# Fitting a minibinder to a spore coat protein

The binder covers a long, mostly helical surface of a spore coat protein from a Thermoanaerobacterales bacterium, where leucines, methionines and aromatic rings lie among polar and charged groups. The binder has 90 residues and meets this surface mainly through its first two helices. All structures here are computed, and every outcome is inferred from them rather than measured.

Target sequence: MNQLSTKDVMLLEDTLKICENMTKFISSASNMCTDPQLKALCGTMVNEHRNSSQTLASYITQQGRLQ

Starting binder: SLKEKFKKDISDVVIEMDVLYGVLAYMFKKYFKPDSKEVKKLKKKFKSLLKEIEKIYDKLMLLLDDEEIKEFKKRKKEAEKKAIKKFAEA

Structure prediction before any mutation:
């Protein structure tokens, strides 16, 4: 029925790339830190961001299916 | 509609990115010494992330109408307040 435009998909892909880079950055920062509260916060941020990325990635799967 | 759900979901992620960037900036000021080679490399990547976030923020603002932009800014402010509270309590 309705589908995302080319511009929508381009924004989606750019956003997903930044999500991956953010996740890698948070993981790097966590590995350099020994403060347990800070490590726990990094872990929470990574999990939330991964879940958000999966939600966005599902739009690419929907674009590939007939509707 | 698919387009409205997409706009909400991508707005949520962009807000999250902006809040996370602010939290990470605070962490660099409070917890990492600037004279380490590893911290300097991480800071360069961090600044590059900001530029990428700004680009997708601008693209998102072009996708949203005036009412959607107002809601986005309201939700962003609430998310920022929540994050600041978490750090103030630590």
């Amino acid at each position: 029925m309705n589908q995302l435009s080319t511009k929508d998909v381009m924004l989606l892909e750019d956003t997903l790339k930044i999500c991956e880079n953010m996740t890698k950055f948070i993981s790097s920062a966590s590995n350099m830190c020994t403060d347990p509260q800070l490590k726990a916060l990094c872990g929470t941020m990574v999990n939330e961001h991964r879940n958000s990325s999966q939600t966005l990635a599902s739009y690419i799967t929907q674009q590939g299916r007939l509707q | 509609s698919l387009k409205e759900k997409f706009k909400k979901d991508i707005s949520d992620v962009v807000i999250e990115m902006d809040v996370l960037y602010g939290v990470l900036a605070y962490m660099f000021k409070k917890y990492f010494k600037p004279d380490s080679k590893e911290v300097k490399k991480l800071k360069k990547k961090f600044k590059s992330l900001l530029k990428e976030i700004e680009k997708i923020y601008d693209k998102l603002m072009l996708l949203l109408d005036d009412e959607e932009i107002k809601e986005f800014k309201k939700r962003k402010k609430e998310a920022e307040k929540k994050a600041i509270k978490k750090f103030a309590e630590a």

Each candidate is compared with the parent sequence, the best design up to that point. Mutations always refer to the binder.

## 1. K5F, D9Y and I10A

With K5F, D9Y and I10A in helix 1, the candidate ranks far lower. In the parent sequence, binder K5 and D9 hydrogen-bond with target Y59, while binder I10 rests against target L11, T15 and L56. The mutant cannot be placed reliably on the target, so its contacts are unknown and no single mutation can be blamed.

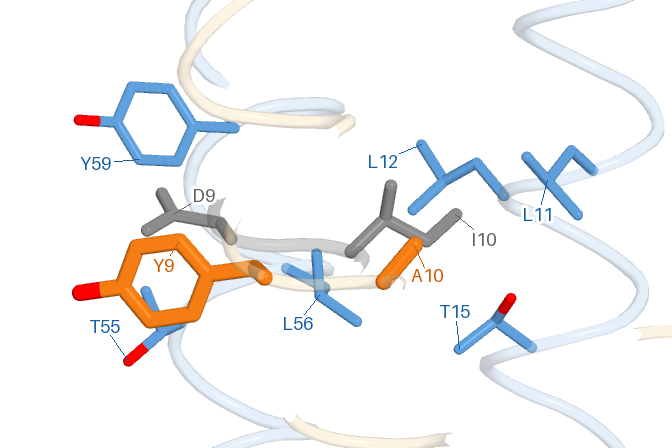
D9Y and I10A near target L11, T15, L56 and Y59, with old side chains gray, new ones orange and target residues blue. Dashes in these pictures mark polar contacts in a single prediction; the text follows the consensus of the predictions, so the two can differ.

## 2. F46H

F46H, in helix 2, leaves the ranking about level. Histidine lies against target F25 just as phenylalanine does, which suggests that a smaller, more polar ring is enough for this contact.

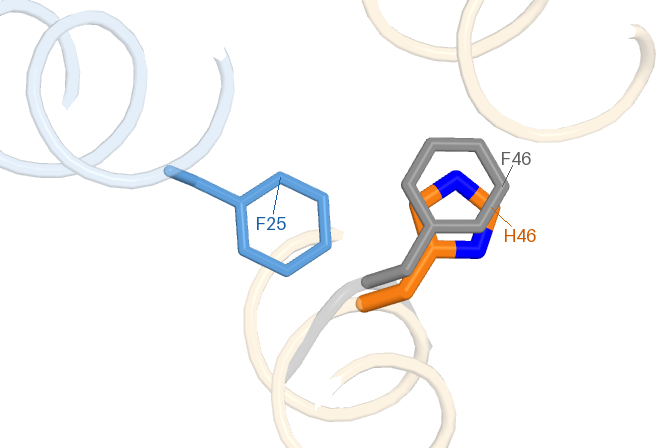
F46H beside target F25.

## 3. K45Y

The helix 2 mutation K45Y makes little difference to predicted binding. Tyrosine keeps the lysine's contact with target F25 and adds a hydrogen bond to the backbone of target N21, while binder M17 loses target T15. An extra hydrogen bond need not bring a net gain.

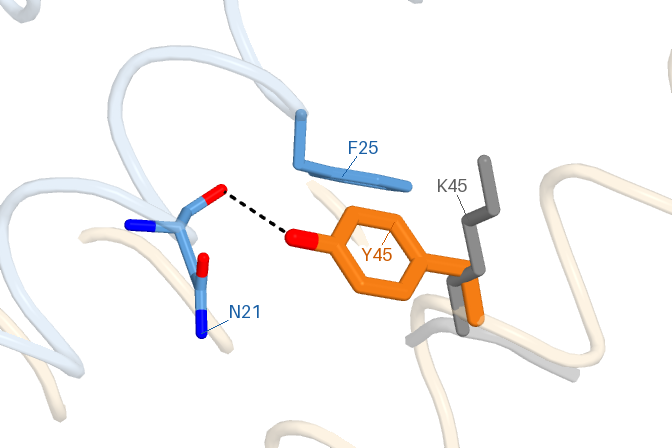
K45Y with target N21 and F25.

## 4. F28Y

A candidate carrying F28Y in helix 1 ranks alongside the parent sequence. Phenylalanine packs against target F25, whereas tyrosine only grazes target F25, A29 and M32. Close packing at this position therefore seems dispensable.

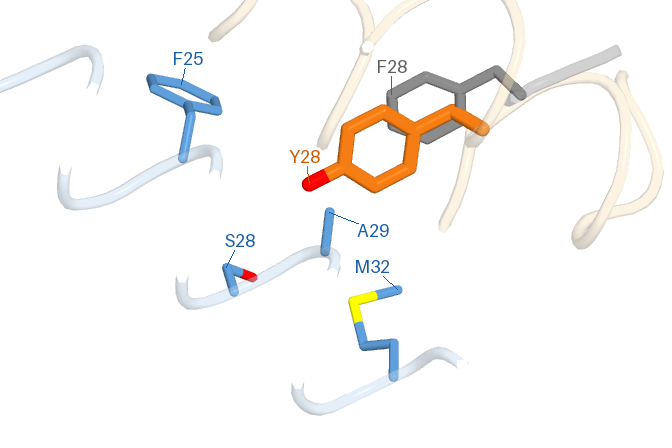
F28Y near target F25, S28, A29 and M32.

## 5. L2N, E38M and L60Y

Together, L2N in helix 1 and E38M and L60Y in helix 2 are predicted to diminish binding sharply. Binder L2 nestles among target N2, Q3, L4 and Y59, and asparagine retains only faint contact there. Tyrosine at binder position 60 loosens the contact with target L11, while methionine at 38 still meets target M32. Binder K3, M17 and I56 also lose some packing. Reduced hydrophobic burial is a plausible cause, though the mutations' effects cannot be separated.

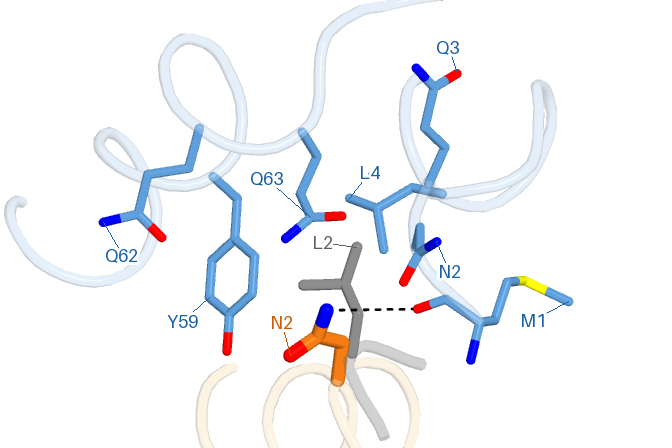
L2N among target N2, Q3, L4 and Y59.

## 6. F6Y, V13S and F32V

The ranking holds steady with F6Y, V13S and F32V. In helix 1, binder Y6 preserves the ring's packing with target L4, D8, L12 and Y59 and adds hydrogen bonds to the target backbone at D8 and L12. Binder S13 keeps target L56 but lets go of S52, and V32, in the binder's loop, no longer reaches target M32. Gains and losses may cancel, or each may be minor.

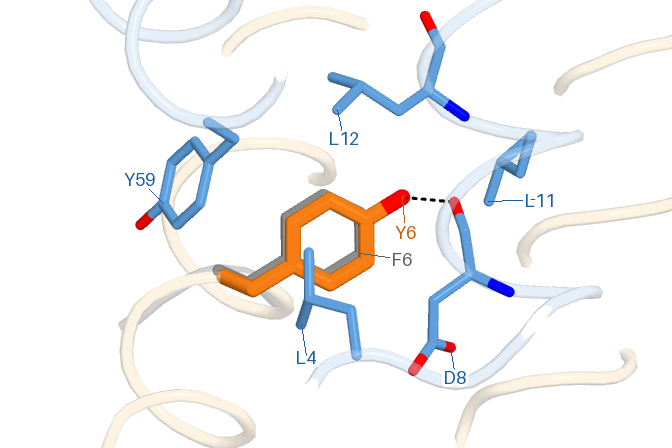
F6Y surrounded by target L4, D8, L12 and Y59.

## 7. F6Y

On its own, F6Y again ranks about even with the parent sequence. The same packing and added hydrogen bonds appear, so the hydroxyl seems tolerated without being useful. By inference, it is not masking a large cost of V13S and F32V in the previous candidate.

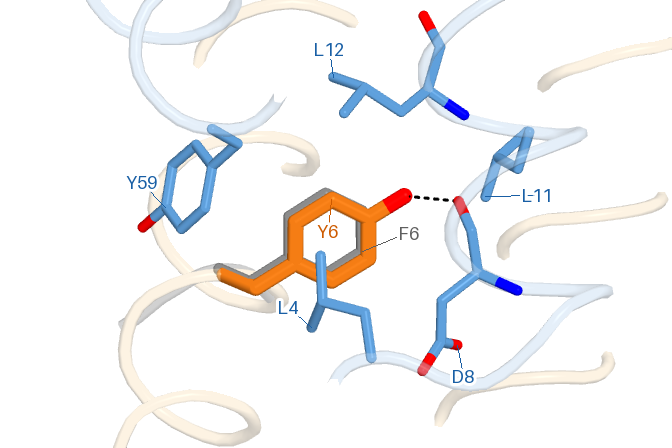
F6Y with target L4, D8, L11, L12 and Y59.

## 8. L20Q

L20Q, in helix 1, is predicted to boost binding. Leucine touches target M22, M45 and H49. Glutamine keeps the latter two and hydrogen-bonds to target E48 and H49, probably suiting a spot where a greasy surface meets polar side chains. Neighbouring contacts shift too: binder E16 gives up its hydrogen bond to target H49, and binder M17 trades target H49 for M22. This candidate becomes the parent sequence.

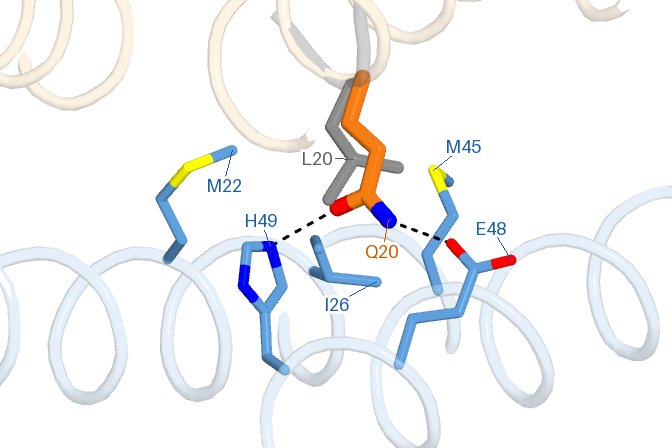
L20Q facing target M22, M45, E48 and H49.

## 9. K5Q, F6K and K55R

Combining K5Q, F6K and K55R sends the candidate far lower in rank. Lysine at binder position 6 still touches target L4 and Y59 but misses D8 and L12. Binder Q5 lacks the backbone hydrogen bond to target Y59, and binder L2 sheds most of its packing. In helix 2, R55 gains a salt bridge to target D14, which apparently cannot offset the disruption at the start of helix 1.

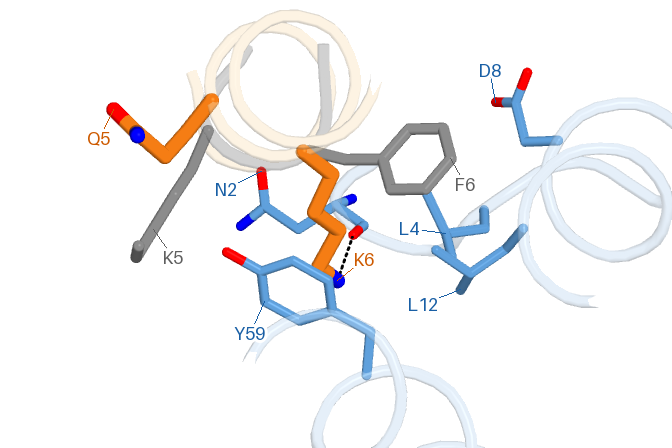
F6K and K5Q near target L4, D8, L12 and Y59.

## 10. F6H, D9N and V13I

F6H, D9N and V13I, all in helix 1, are expected to diminish binding greatly. Histidine loses the phenylalanine's contacts with target D8 and L12, and binder L2 again loses most of its partners. Binder N9 keeps a hydrogen bond to target Y59 but leaves T55, while binder I13 drops target T15. The resemblance to candidate 9 suggests that position 6 needs a large, mostly nonpolar ring, although neither candidate isolates it.

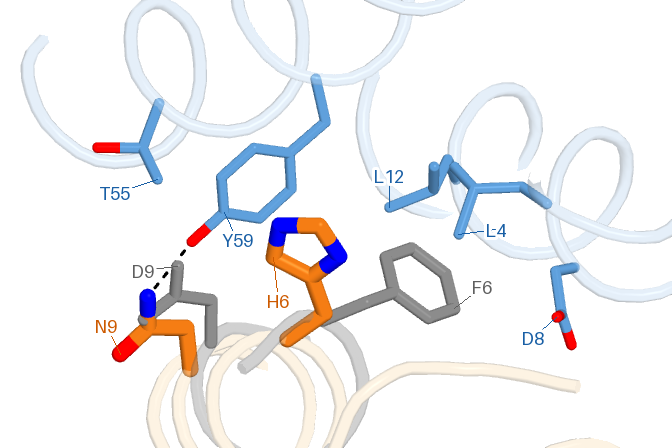
F6H and D9N beside target L4, D8, L12, T55 and Y59.

## 11. K5L

With K5L alone, the design ranks much lower. Leucine packs against target L4 and Y59, but the hydrogen bond from the binder backbone to Y59 disappears. Binder L2 also moves from target N2, Q3 and Y59 toward D8 and L11. The new hydrophobic side chain may pull the tip of helix 1 into a less favorable arrangement.

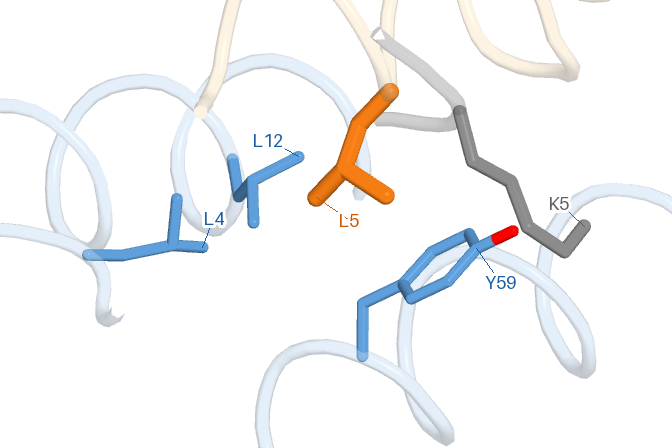
K5L with target L4, L12 and Y59.

## 12. L24F

Predicted binding is essentially unchanged by L24F in helix 1. The ring keeps the leucine's contacts with target F25, I26 and M45 and extends to target A29 and C42. This hydrophobic patch seems to have room for a larger residue, but filling it brings no clear benefit here.

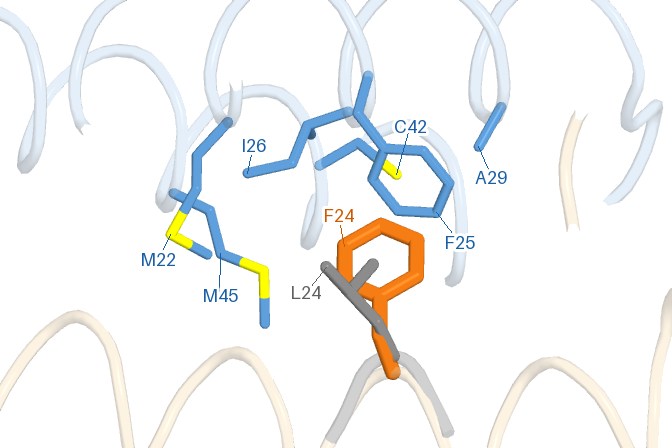
L24F against target F25, I26, A29, C42 and M45.

## 13. K5E, I56L and A90G

K5E, I56L and A90G together rank on a par with the parent sequence. Binder E5 retains the backbone hydrogen bond to target Y59, suggesting that local geometry matters more than the lysine's charge. In helix 2, leucine meets target L11, D14, T15 and I18, as isoleucine does. The binder's last residue only brushes target Q37 in either form.

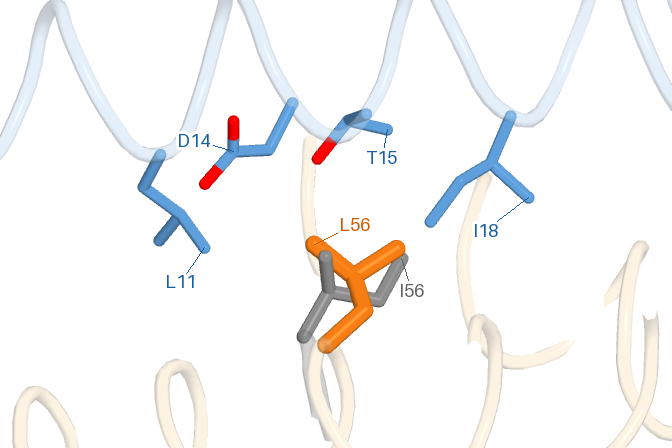
I56L near target L11, D14, T15 and I18.

## 14. F32M, I56Y and L60R

The candidate with F32M, I56Y and L60R ranks far below the parent sequence. The loop methionine keeps target C33 but loses target M32. Binder Y56 retains its neighbours and adds a hydrogen bond to target T15, and binder R60 still meets target L11. Binder K3, M17 and F87 lose some packing, yet the contacts do not readily explain so large a drop. Extra bulk and charge beside target L11 may be responsible.

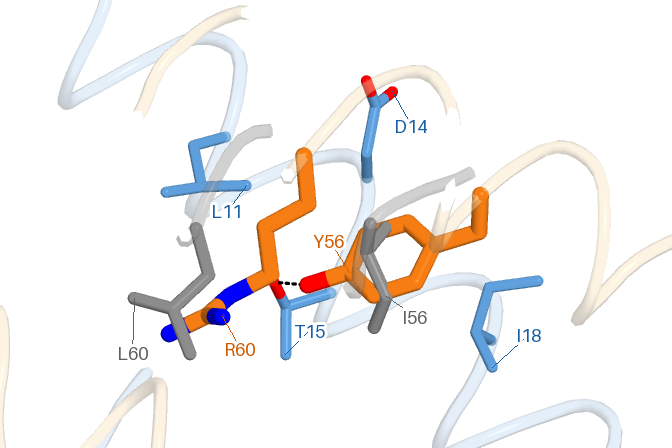
I56Y and L60R beside target L11, D14, T15 and I18.

## 15. M17T, Y21L and L24F

As a set, the helix 1 mutations M17T, Y21L and L24F rank higher. Threonine keeps the methionine's contacts with target I18 and M22 while giving up T15 and C19. Binder L21 settles onto target M22, which tyrosine only skims, and binder F24 again reaches target A29 and C42. Since L24F alone is neutral, the gain probably involves M17T or Y21L, perhaps in cooperation with the larger ring. All three pass into the parent sequence.

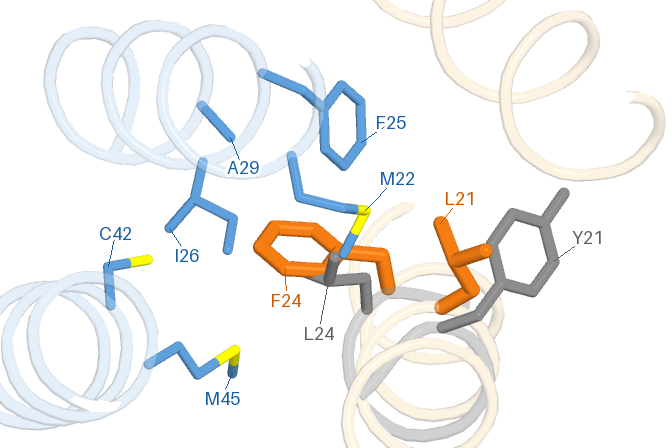
L24F and Y21L with target M22, F25, I26, A29, C42 and M45.

## 16. I56L

I56L, in helix 2, neither raises nor lowers the rank appreciably. In this parent sequence isoleucine touches only target D14 and I18, and leucine regains target L11 and T15. The wider contact brings no evident advantage, so isoleucine stays.

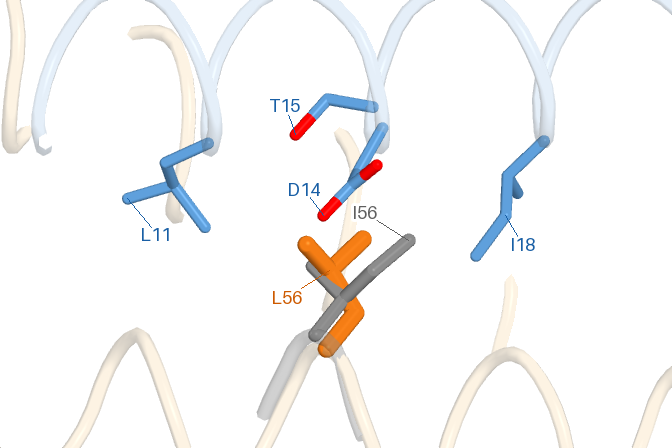
I56L among target L11, D14, T15 and I18.

## What the target wants from a binder

The best design is candidate 15, which carries M17T, L20Q, Y21L and L24F. It ranks higher than the starting binder, and its interface is predicted with confidence.

Final binder: SLKEKFKKDISDVVIETDVQLGVFAYMFKKYFKPDSKEVKKLKKKFKSLLKEIEKIYDKLMLLLDDEEIKEFKKRKKEAEKKAIKKFAEA

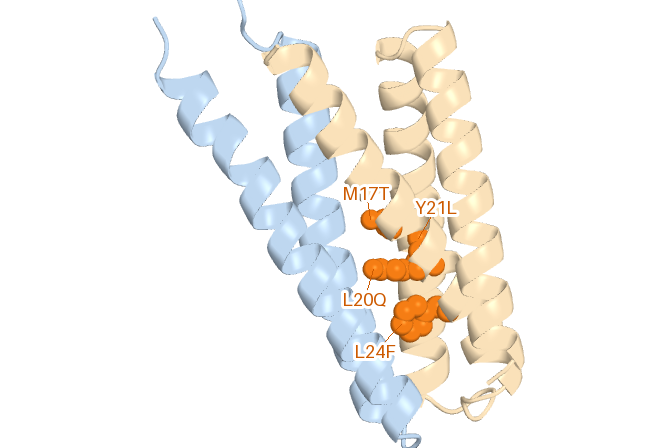
The final complex, with the target pale blue, the binder pale orange and side chains that differ from the start shown as orange spheres.

The predictions favor an interface carried mainly by helix 1. Near its start, they favor hydrophobic binder L2 and I10, phenylalanine or tyrosine at 6, and hydrogen bonds to target Y59 from binder D9 and the backbone at 5, where lysine or glutamate fits. Farther along, they favor glutamine at binder position 20, facing target E48 and H49, and the combination of binder T17, L21 and F24 over the hydrophobic patch around target M22, F25 and I26. In helix 2, either isoleucine or leucine serves at 56, while positions 45 and 46 tolerate the changes tried.

The clearest thing to avoid is leucine at binder position 5. The predictions also disfavor combinations that put asparagine at 2, lysine or histidine at 6, alanine at 10, tyrosine at 56, or tyrosine or arginine at 60, though none of these is tested alone. Added contacts often leave predicted binding unchanged, whereas disturbed packing around target L4 and Y59 repeatedly accompanies a large fall.